The target is a PadR-type transcription regulator N-terminal domain-containing protein from Alphaproteobacteria: MDIAAWQTQLRKGAAELAVLSVLGRGERYGLQLLHAVNAAGELVTEGGLYPLLSRLEKSGRIAARWDVPATGNPRKFYTLTDEGRRLAAEMRAGWIAFRTTIATIVEQEDEHGA

The starting binder is a 121-residue nanobody: QVQLVESGGGSVQAGGSLRLSCAASGYVSSIPAIAWFRQAPGKGDERVAVILRRSGLTNYADSVKGRFTISQDNAKNTVYLQMNSLKPEDTALYYCASLREKGLNHVFQNWGQGTQVTVSS

Backbone model:
């Protein structure tokens, strides 16, 4: 597996939690959500985010509504459901434990003696 | 694929009325919105009315508020534009488009050929 493929798997594993976490702080339309999730570094592409949102909506973890402004195109806004909040809380706890485990191993000072 | 066909255009004197129809085929259950646009000679496109198909929510350009009404008959997959109190400034090619739901950037597409409305003074 090359490094790009490995990094893709890491991003896919984290993307759902990131999306749910952003929506936990407020309603977003699709492009706004894309920008918020990627604010600290590219985590998800537009092509990856749309299918993820579709799955989350179908599974009842997020809900959507359309808004029709006086000018400009209609926008689809996403919100976190009660089930989505419950899942996000469980995922966050799991993430914290996972992060601590991995950080303990990979961020130790190397004893260089190759 | 969605296709949209407009009808109902024509010539009318100022103060008159016309009703335009936008018949949708091919789709149609997944289209979240349909809008009417117009293009007058030498001007850019103006969205005059939009309707969300599931909720029925509408919005209008300021230039047509109180005179135009957008409506739908979902059994016939048709959207209408009732145009009352027509002015010469309403002369334009009128066309409808459907909103693309796929992706994160929702834009109108599937433009019809349009139907000409001419309002004489």
């Amino acid at each position: 597996m090359d490094i790009a493929a490995w990094q893709t798997q890491l991003r896919k594993g984290a993307a759902e939690l990131a999306v749910l976490s952003v929506l936990g702080r407020g309603e977003r339309y699709g492009l706004q959500l894309l920008h918020a999730v990627n604010a600290a570094g590219e985590l998800v592409t537009e092509g990856g985010l749309y299918p993820l949102l579709s799955r989350l909506e179908k599974s009842g973890r997020i809900a959507a509504r359309w808004d029709v402004p006086a000018t400009g195109n209609p926008r689809k806004f996403y919100t976190l459901t009660d089930e989505g909040r419950r899942l996000a809380a469980e995922m966050r706890a799991g993430w914290i434990a996972f992060r601590t485990t991995i950080a303990t191993i990979v961020e130790q000072e190397d004893e260089h003696g190759a | 694929q969605v296709q949209l066909v407009e009808s109902g255009g024509g010539s009318v004197q100022a103060g008159g009325s016309l009703r335009l129809s936008c018949a949708a085929s091919g789709y149609v259950s997944s289209i979240p919105a349909i809008a009417w646009f117009r293009q007058a000679p030498g001007k850019g496109d103006e969205r005059v009315a939009v309707i969300l198909r599931r909720s029925g929510l509408t919005n209008y350009a300021d230039s047509v508020k109180g005179r135009f009404t957008i409506s739908q008959d979902n059994a016939k997959n048709t959207v209408y534009l009732q145009m009352n109190s027509l002015k010469p400034e309403d002369t334009a090619l009128y066309y409808c488009a459907s909103l693309r739901e796929k992706g994160l950037n929702h834009v109108f597409q599937n433009w019809g050929q349009g139907t000409q409305v001419t309002v004489s003074s």

The site on the target combines a helical patch (Gly30, Leu31, Leu34, Glu46, Leu49, Tyr50), strand residues Trp66 and Lys76, and a loop from Val68 to Pro74. The binder's CDR3 sets Leu104 into the patch and pairs Glu101 with the target's Lys76. All three CDRs meet the target's Trp66, while binder Arg47 and Asn59 hydrogen-bond to the loop's backbone. Nanobody numbering is sequential along the chain. Every structure here, and every gain or loss in binding, is a computational estimate rather than a measurement.

With p.Pro32Val/p.Ala33Leu, the binder's predicted hold on the target tightens. In CDR1, Val32 rests against the target's Trp66 as proline did, and Leu33 reaches the target's Pro74, where alanine had no steady contact. That added nonpolar surface may explain the gain, though the edits come together. Binder Glu101 also settles against the target's Tyr50 and Lys76, while a few other CDR3 contacts lapse. This candidate becomes the working design.

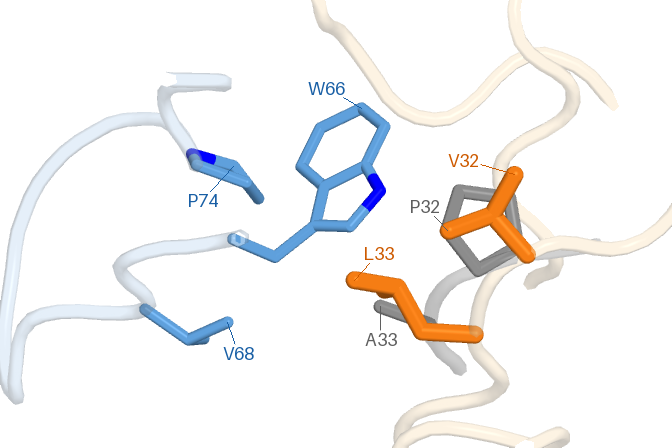
The edits p.Pro32Val/p.Ala33Leu beside target Trp66, Val68 and Pro74, with old side chains gray, new ones orange and target residues blue. Here and below, any dashes link polar atoms that lie close in one sampled model; only those that persist from model to model count as bonds in the text.

Given p.Leu33Pro/p.Val107Pro, the binder is expected to bind far worse. No reliable bound arrangement emerges, so only the old contacts can guide us. Leu33 lay against the target's Pro74, and Val107 grazed its Asn73. Proline shortens the reach at 33 and constrains the backbone of both CDR1 and CDR3, and either effect could be costly.

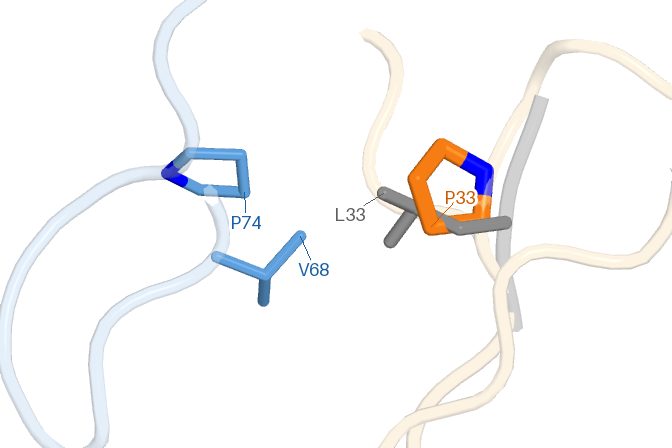
The edit p.Leu33Pro laid onto the earlier pose, near target Val68 and Pro74.

The edits p.Asn59Ser/p.Leu99Asp/p.Leu104Ile likely make a much looser binder than the working design. The candidate cannot be placed with confidence. Asn59 bonded to the backbone of target Val68, Leu99 lay against target Trp66 and Pro74, and Leu104 filled the helical patch. A charge at 99 seems ill suited to those rings, but a shorter side chain at 59 or different branching at 104 could also hurt.

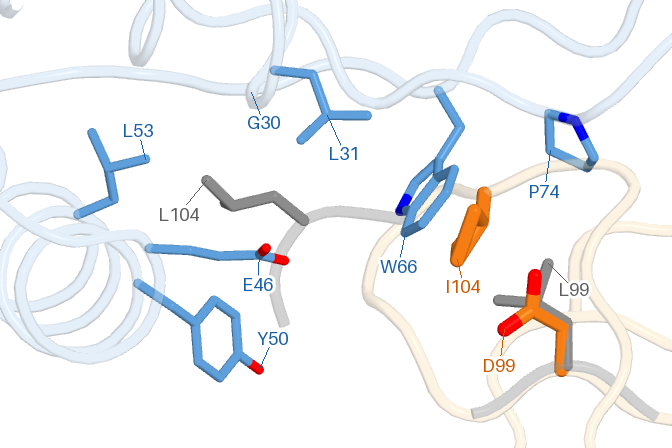
The edits p.Leu104Ile/p.Leu99Asp laid onto the earlier pose, near target Leu31, Tyr50, Trp66 and Pro74.

For p.Leu52Gly/p.Gly103Ser/p.Leu104Ile, predicted affinity falls sharply. Again the placement is uncertain. Glycine removes the CDR2 side chain that met the target's Trp66, and serine adds one where Gly103 skimmed the target's Glu46 and Tyr50. Isoleucine at 104 recurs, but never alone.

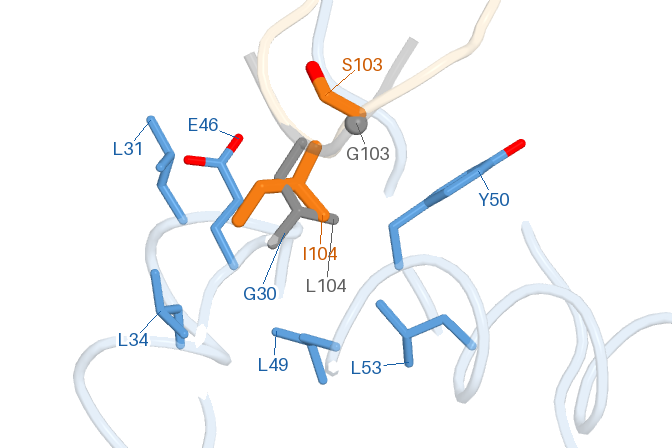
The edits p.Leu104Ile/p.Gly103Ser among target Leu31, Leu34, Glu46 and Tyr50.

The modelled effect of p.Glu101Val/p.Leu104Tyr is strongly unfavorable. No dependable complex results. Valine cannot keep Glu101's salt bridge to the target's Lys76, and tyrosine may be too large for the space Leu104 occupied between the target's Leu31, Leu49 and Tyr50.

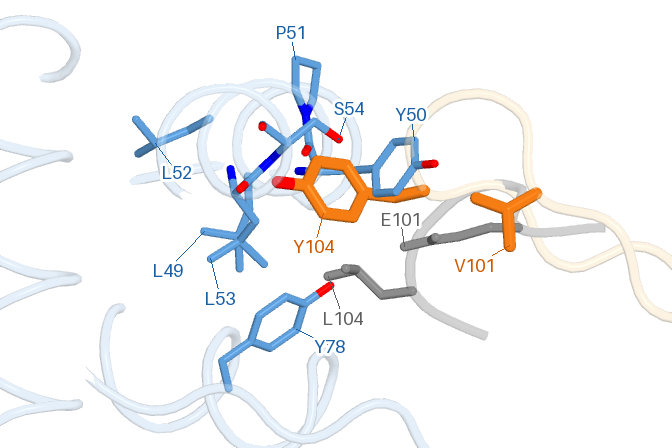
The edits p.Leu104Tyr/p.Glu101Val laid onto the earlier pose, near target Leu49, Tyr50 and Leu53.

For binding, p.Val32Tyr/p.Leu104Thr/p.Val107Thr is predicted to be highly detrimental. The binder's position is unresolved. Threonine offers the helical patch less nonpolar surface than Leu104 did, and tyrosine may crowd the target's Trp66 where Val32 fitted. Position 107 had little contact to lose.

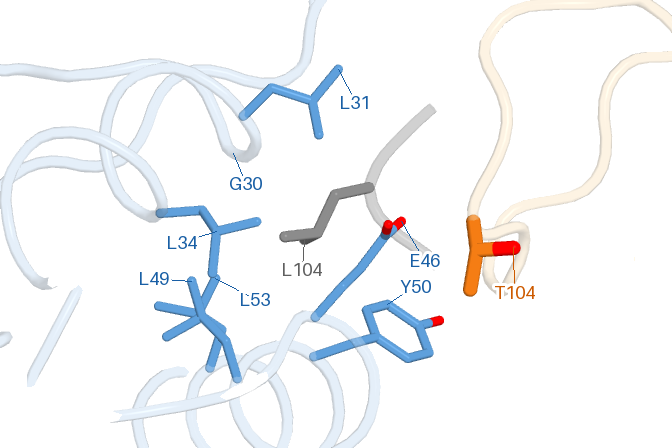
The edit p.Leu104Thr laid onto the earlier pose, among target Leu31, Leu34, Leu49 and Tyr50.

With p.Leu33Lys/p.Leu52Ile/p.Leu104Asp, the computed hold loosens greatly. There is no trustworthy pose, but two nonpolar contacts now carry charges: lysine by the target's Pro74, and aspartate in a largely hydrophobic patch beside the target's acidic Glu46. Both look costly, and isoleucine also reshapes the side chain facing target Trp66.

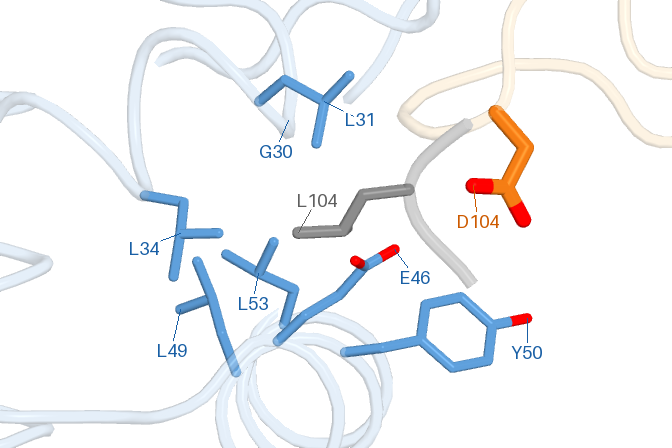
The edit p.Leu104Asp laid onto the earlier pose, among target Leu31, Glu46, Leu49 and Tyr50.

If the binder is given p.Val50Ser/p.Glu101Ser/p.Gly103Arg, it will likely bind much worse. It finds no convincing position even with Leu104 intact. The serines give up a nonpolar contact with target Val68 and the salt bridge to target Lys76, while arginine brings bulk close to target Tyr50. Any of these could contribute.

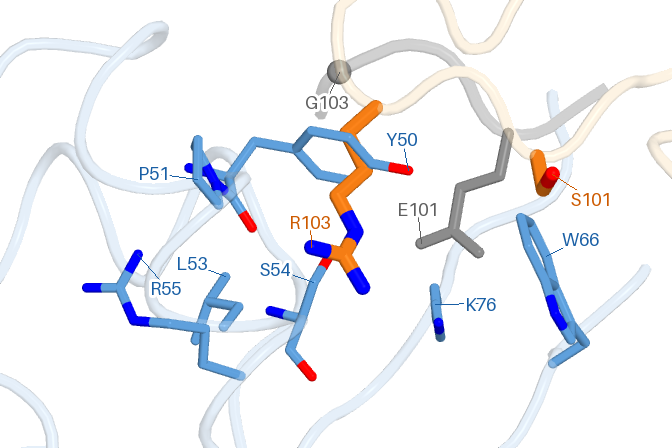
The edits p.Glu101Ser/p.Gly103Arg laid onto the earlier pose, near target Tyr50, Trp66 and Lys76.

The combination p.Leu52Val/p.Gly103Val/p.Leu104Tyr is predicted to make a far looser binder. The docking is again doubtful. Valine at 52 has less reach toward the target's Trp66, and two enlarged neighbors in CDR3 may keep that loop from seating in the helical patch.

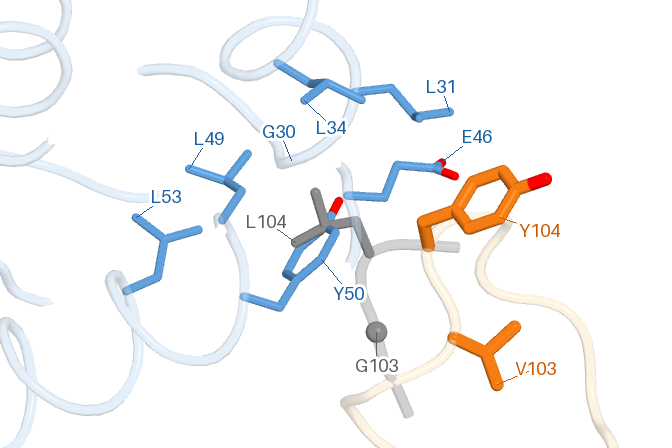
The edits p.Leu104Tyr/p.Gly103Val among target Leu31, Glu46, Leu49 and Tyr50.

For p.Arg54Glu/p.Glu101Asp/p.Asn105Ile, predicted affinity rises. Asp101 keeps the salt bridge to target Lys76 and adds a hydrogen bond to target Tyr50, although it lies near the like charge of target Glu57. Ile105 nestles against target Leu31, which asparagine only brushed, and position 54 has no steady contact before or after. Elsewhere, binder Leu33, Asn59 and Leu104 gain contact with target Val68, Ala70 and Leu34, respectively. The two CDR3 edits are plausible contributors, and all three pass into the working design.

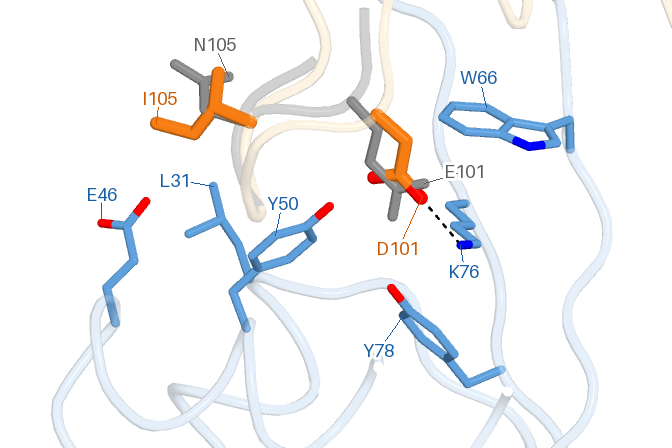
The edits p.Glu101Asp/p.Asn105Ile near target Leu31, Tyr50, Trp66 and Lys76.

The computed effect of p.Ser55Thr/p.Lys102His/p.Val107Thr is favorable. The contacts do not explain why. Position 55 stays off the target, 102 and 107 still only graze its Tyr50 and Asn73, and binder His106 loses contact with target Arg75 and Lys76. Threonine at 107 is evidently tolerated here, so it is an unlikely cause of the earlier loss that included it. This is the new working design.

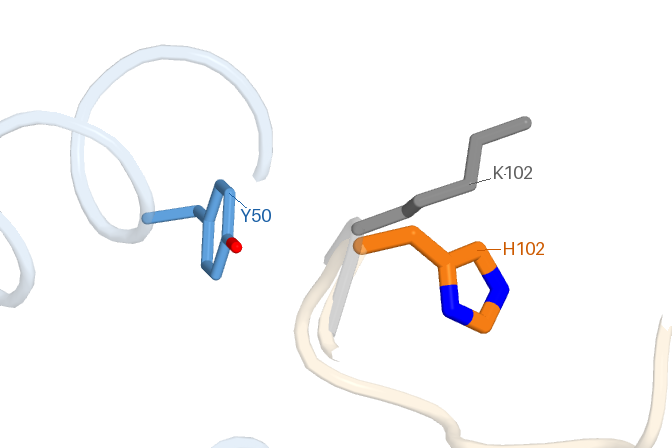
The edit p.Lys102His beside target Tyr50.

For binding, p.Leu33Met/p.Asp101Leu/p.His102Tyr is expected to be severely detrimental. Leu101 retains only the backbone hydrogen bond to target Tyr50, losing the salt bridge and the other contacts of aspartate. Met33 adds contact with target Trp66, Tyr102 remains marginal, and binder Arg47 loses its bond to target Ala70. The missing acid is my main suspect.

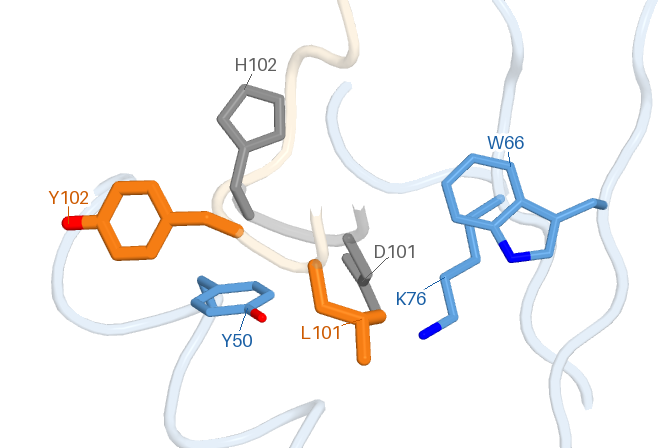
The edits p.Asp101Leu/p.His102Tyr near target Tyr50, Trp66 and Lys76.

With p.Val32Trp/p.Leu52Ile, the modelled hold loosens markedly. Both new residues still touch the target's Trp66, and binder Asp101 gains contact with target Lys76. However, Leu33 parts from target Val68, and Arg47 and Asn59 part from target Ala70. Altered shapes around the tryptophan may shift the binder away from the target's loop.

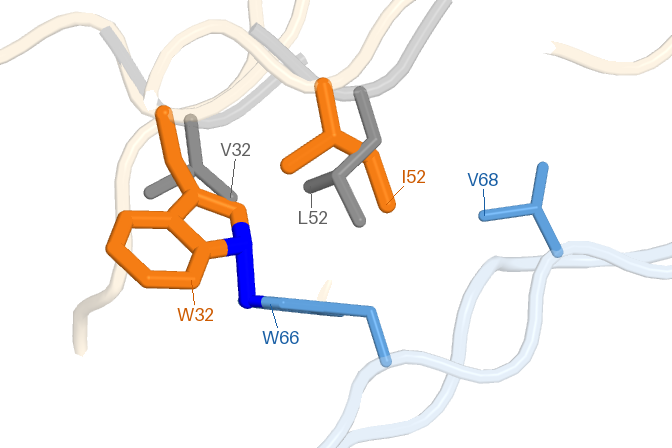
The edits p.Leu52Ile/p.Val32Trp beside target Trp66 and Val68.

Given p.Gly103Leu/p.Leu104Tyr/p.Phe108Leu, the binder is predicted to bind far worse. No credible pose is found. Larger residues at 103 and 104 may again crowd the helical patch, and the binder also loses the Phe108 ring that lay against target Pro74.

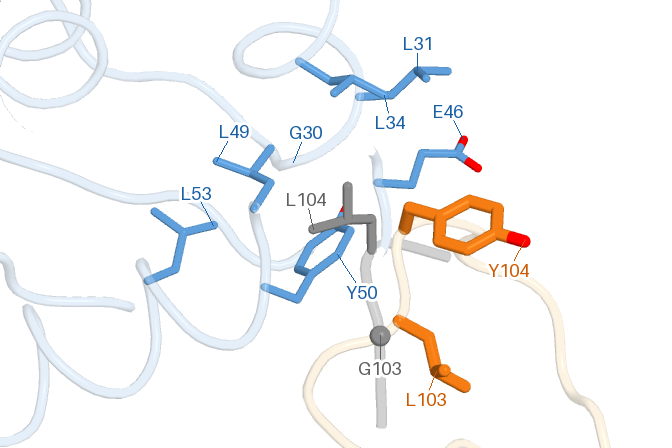
The edits p.Leu104Tyr/p.Gly103Leu among target Leu31, Leu34, Leu49 and Tyr50.

The edits p.Leu104Met/p.Ile105Leu/p.Phe108Asp likely make a much weaker binder. Its placement is too uncertain to yield contacts. The first two preserve hydrophobicity at the patch but alter shape, while the third puts a charge where an aromatic ring met target Pro74. Methionine therefore cannot be judged separately.

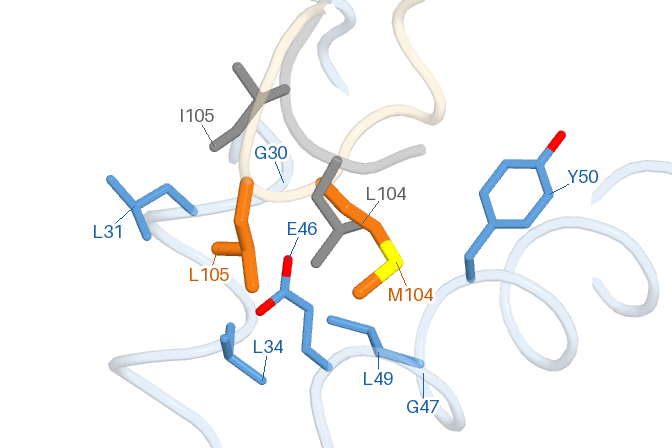
The edits p.Leu104Met/p.Ile105Leu among target Leu31, Leu34, Glu46 and Tyr50.

For p.Leu52Gly/p.Gly103Thr, computed affinity decreases. Gly52 no longer reaches target Trp66, and Thr103 skims target Tyr50 much as glycine did. The contacts with target Val68 and Ala70 that vanished in the Trp32/Ile52 candidate vanish here too, suggesting that Leu52 helps position the binder against that loop.

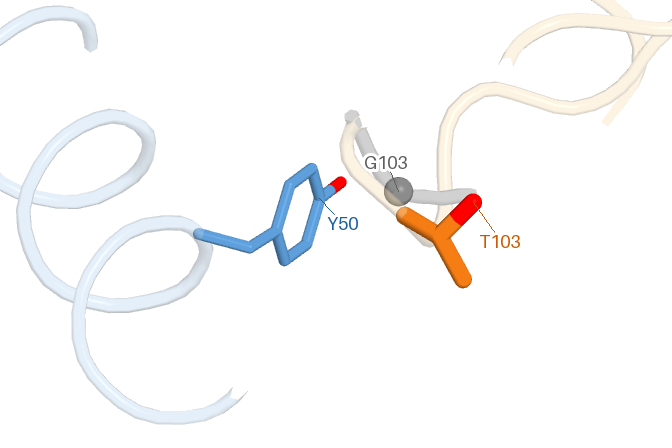
The edit p.Gly103Thr beside target Tyr50.

The predicted effect of p.Leu33Phe/p.Asp101Ser/p.Thr107Tyr is unfavorable. Ser101 still touches target Trp66 but loses the salt bridge and the hydrogen bonds to target Tyr50, and binder Leu104 slips from target Leu31. Phe33 adds contact with target Trp66, binder Leu57 reaches target Val68, and Tyr107 stays peripheral. The extra packing apparently does not repay these losses.

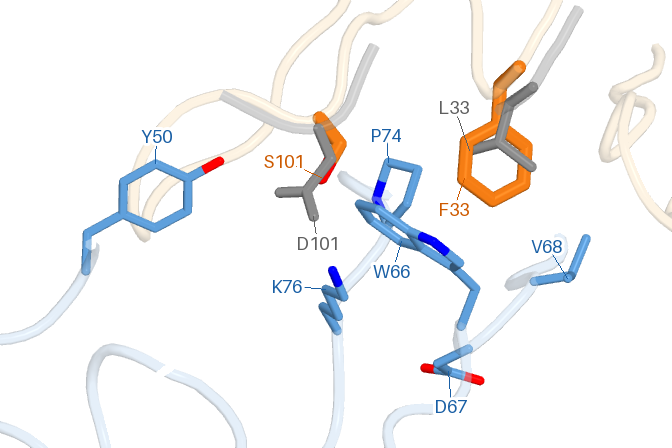
The edits p.Asp101Ser/p.Leu33Phe near target Tyr50, Trp66, Pro74 and Lys76.

For binding, p.Asp101Leu/p.Gly103Asp is computed to be strongly detrimental. Leu101 lies against the target's Tyr50, Trp66 and Lys76 but cannot pair with the lysine's charge. Asp103 only brushes target Tyr50. Binder Leu99 leaves target Trp66, although Leu33, Leu57 and His106 gain contacts. Filling the space at 101 seems no substitute for an acid, though the new charge at 103 may share the blame.

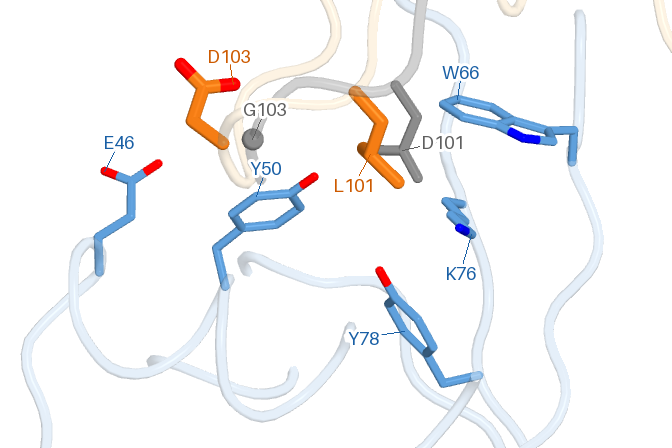
The edits p.Asp101Leu/p.Gly103Asp near target Glu46, Tyr50, Trp66 and Lys76.

The best design overall carries p.Pro32Val/p.Ala33Leu/p.Arg54Glu/p.Ser55Thr/p.Glu101Asp/p.Lys102His/p.Asn105Ile/p.Val107Thr. It is predicted to bind far better than the starting nanobody, with moderate confidence in the modelled interface.

Its sequence is: QVQLVESGGGSVQAGGSLRLSCAASGYVSSIVLIAWFRQAPGKGDERVAVILRETGLTNYADSVKGRFTISQDNAKNTVYLQMNSLKPEDTALYYCASLRDHGLIHTFQNWGQGTQVTVSS

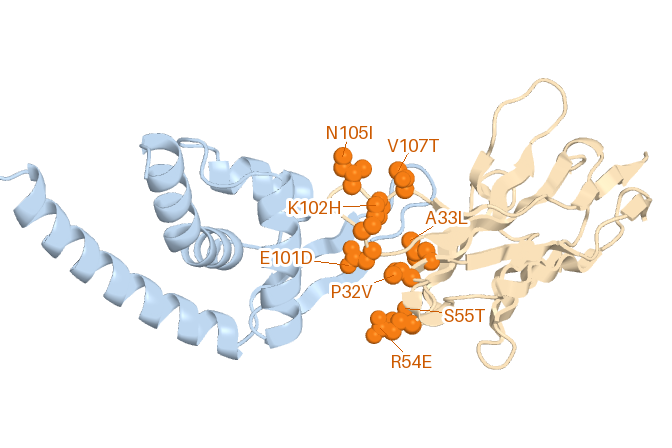
The whole final complex, with the target pale blue, the binder pale orange and side chains that differ from the start as orange spheres.

The predictions favor a binder that fits nonpolar side chains of moderate size against this target and anchors them with a few polar bonds. The helical patch takes leucine at binder position 104, with glycine before it and isoleucine after. The target's Lys76 calls for an acid at 101, where aspartate also bonds to the target's Tyr50. Around the target's Trp66, Val68 and Pro74, the favored binder residues are Val32, Leu33, Val50, Leu52, Leu99, His106 and Phe108, with Arg47 and Asn59 bonding to the loop's backbone. Peripheral positions 54, 55, 102 and 107 accept some change.

The predictions argue against removing the acid at 101, putting charges into the nonpolar contacts, and adding bulk at 32 or 103. Every candidate replacing Leu52 or Leu104 also fares worse, even with similar side chains. Since no edit is tested alone, these preferences are inferences, best supported where the same pattern recurs.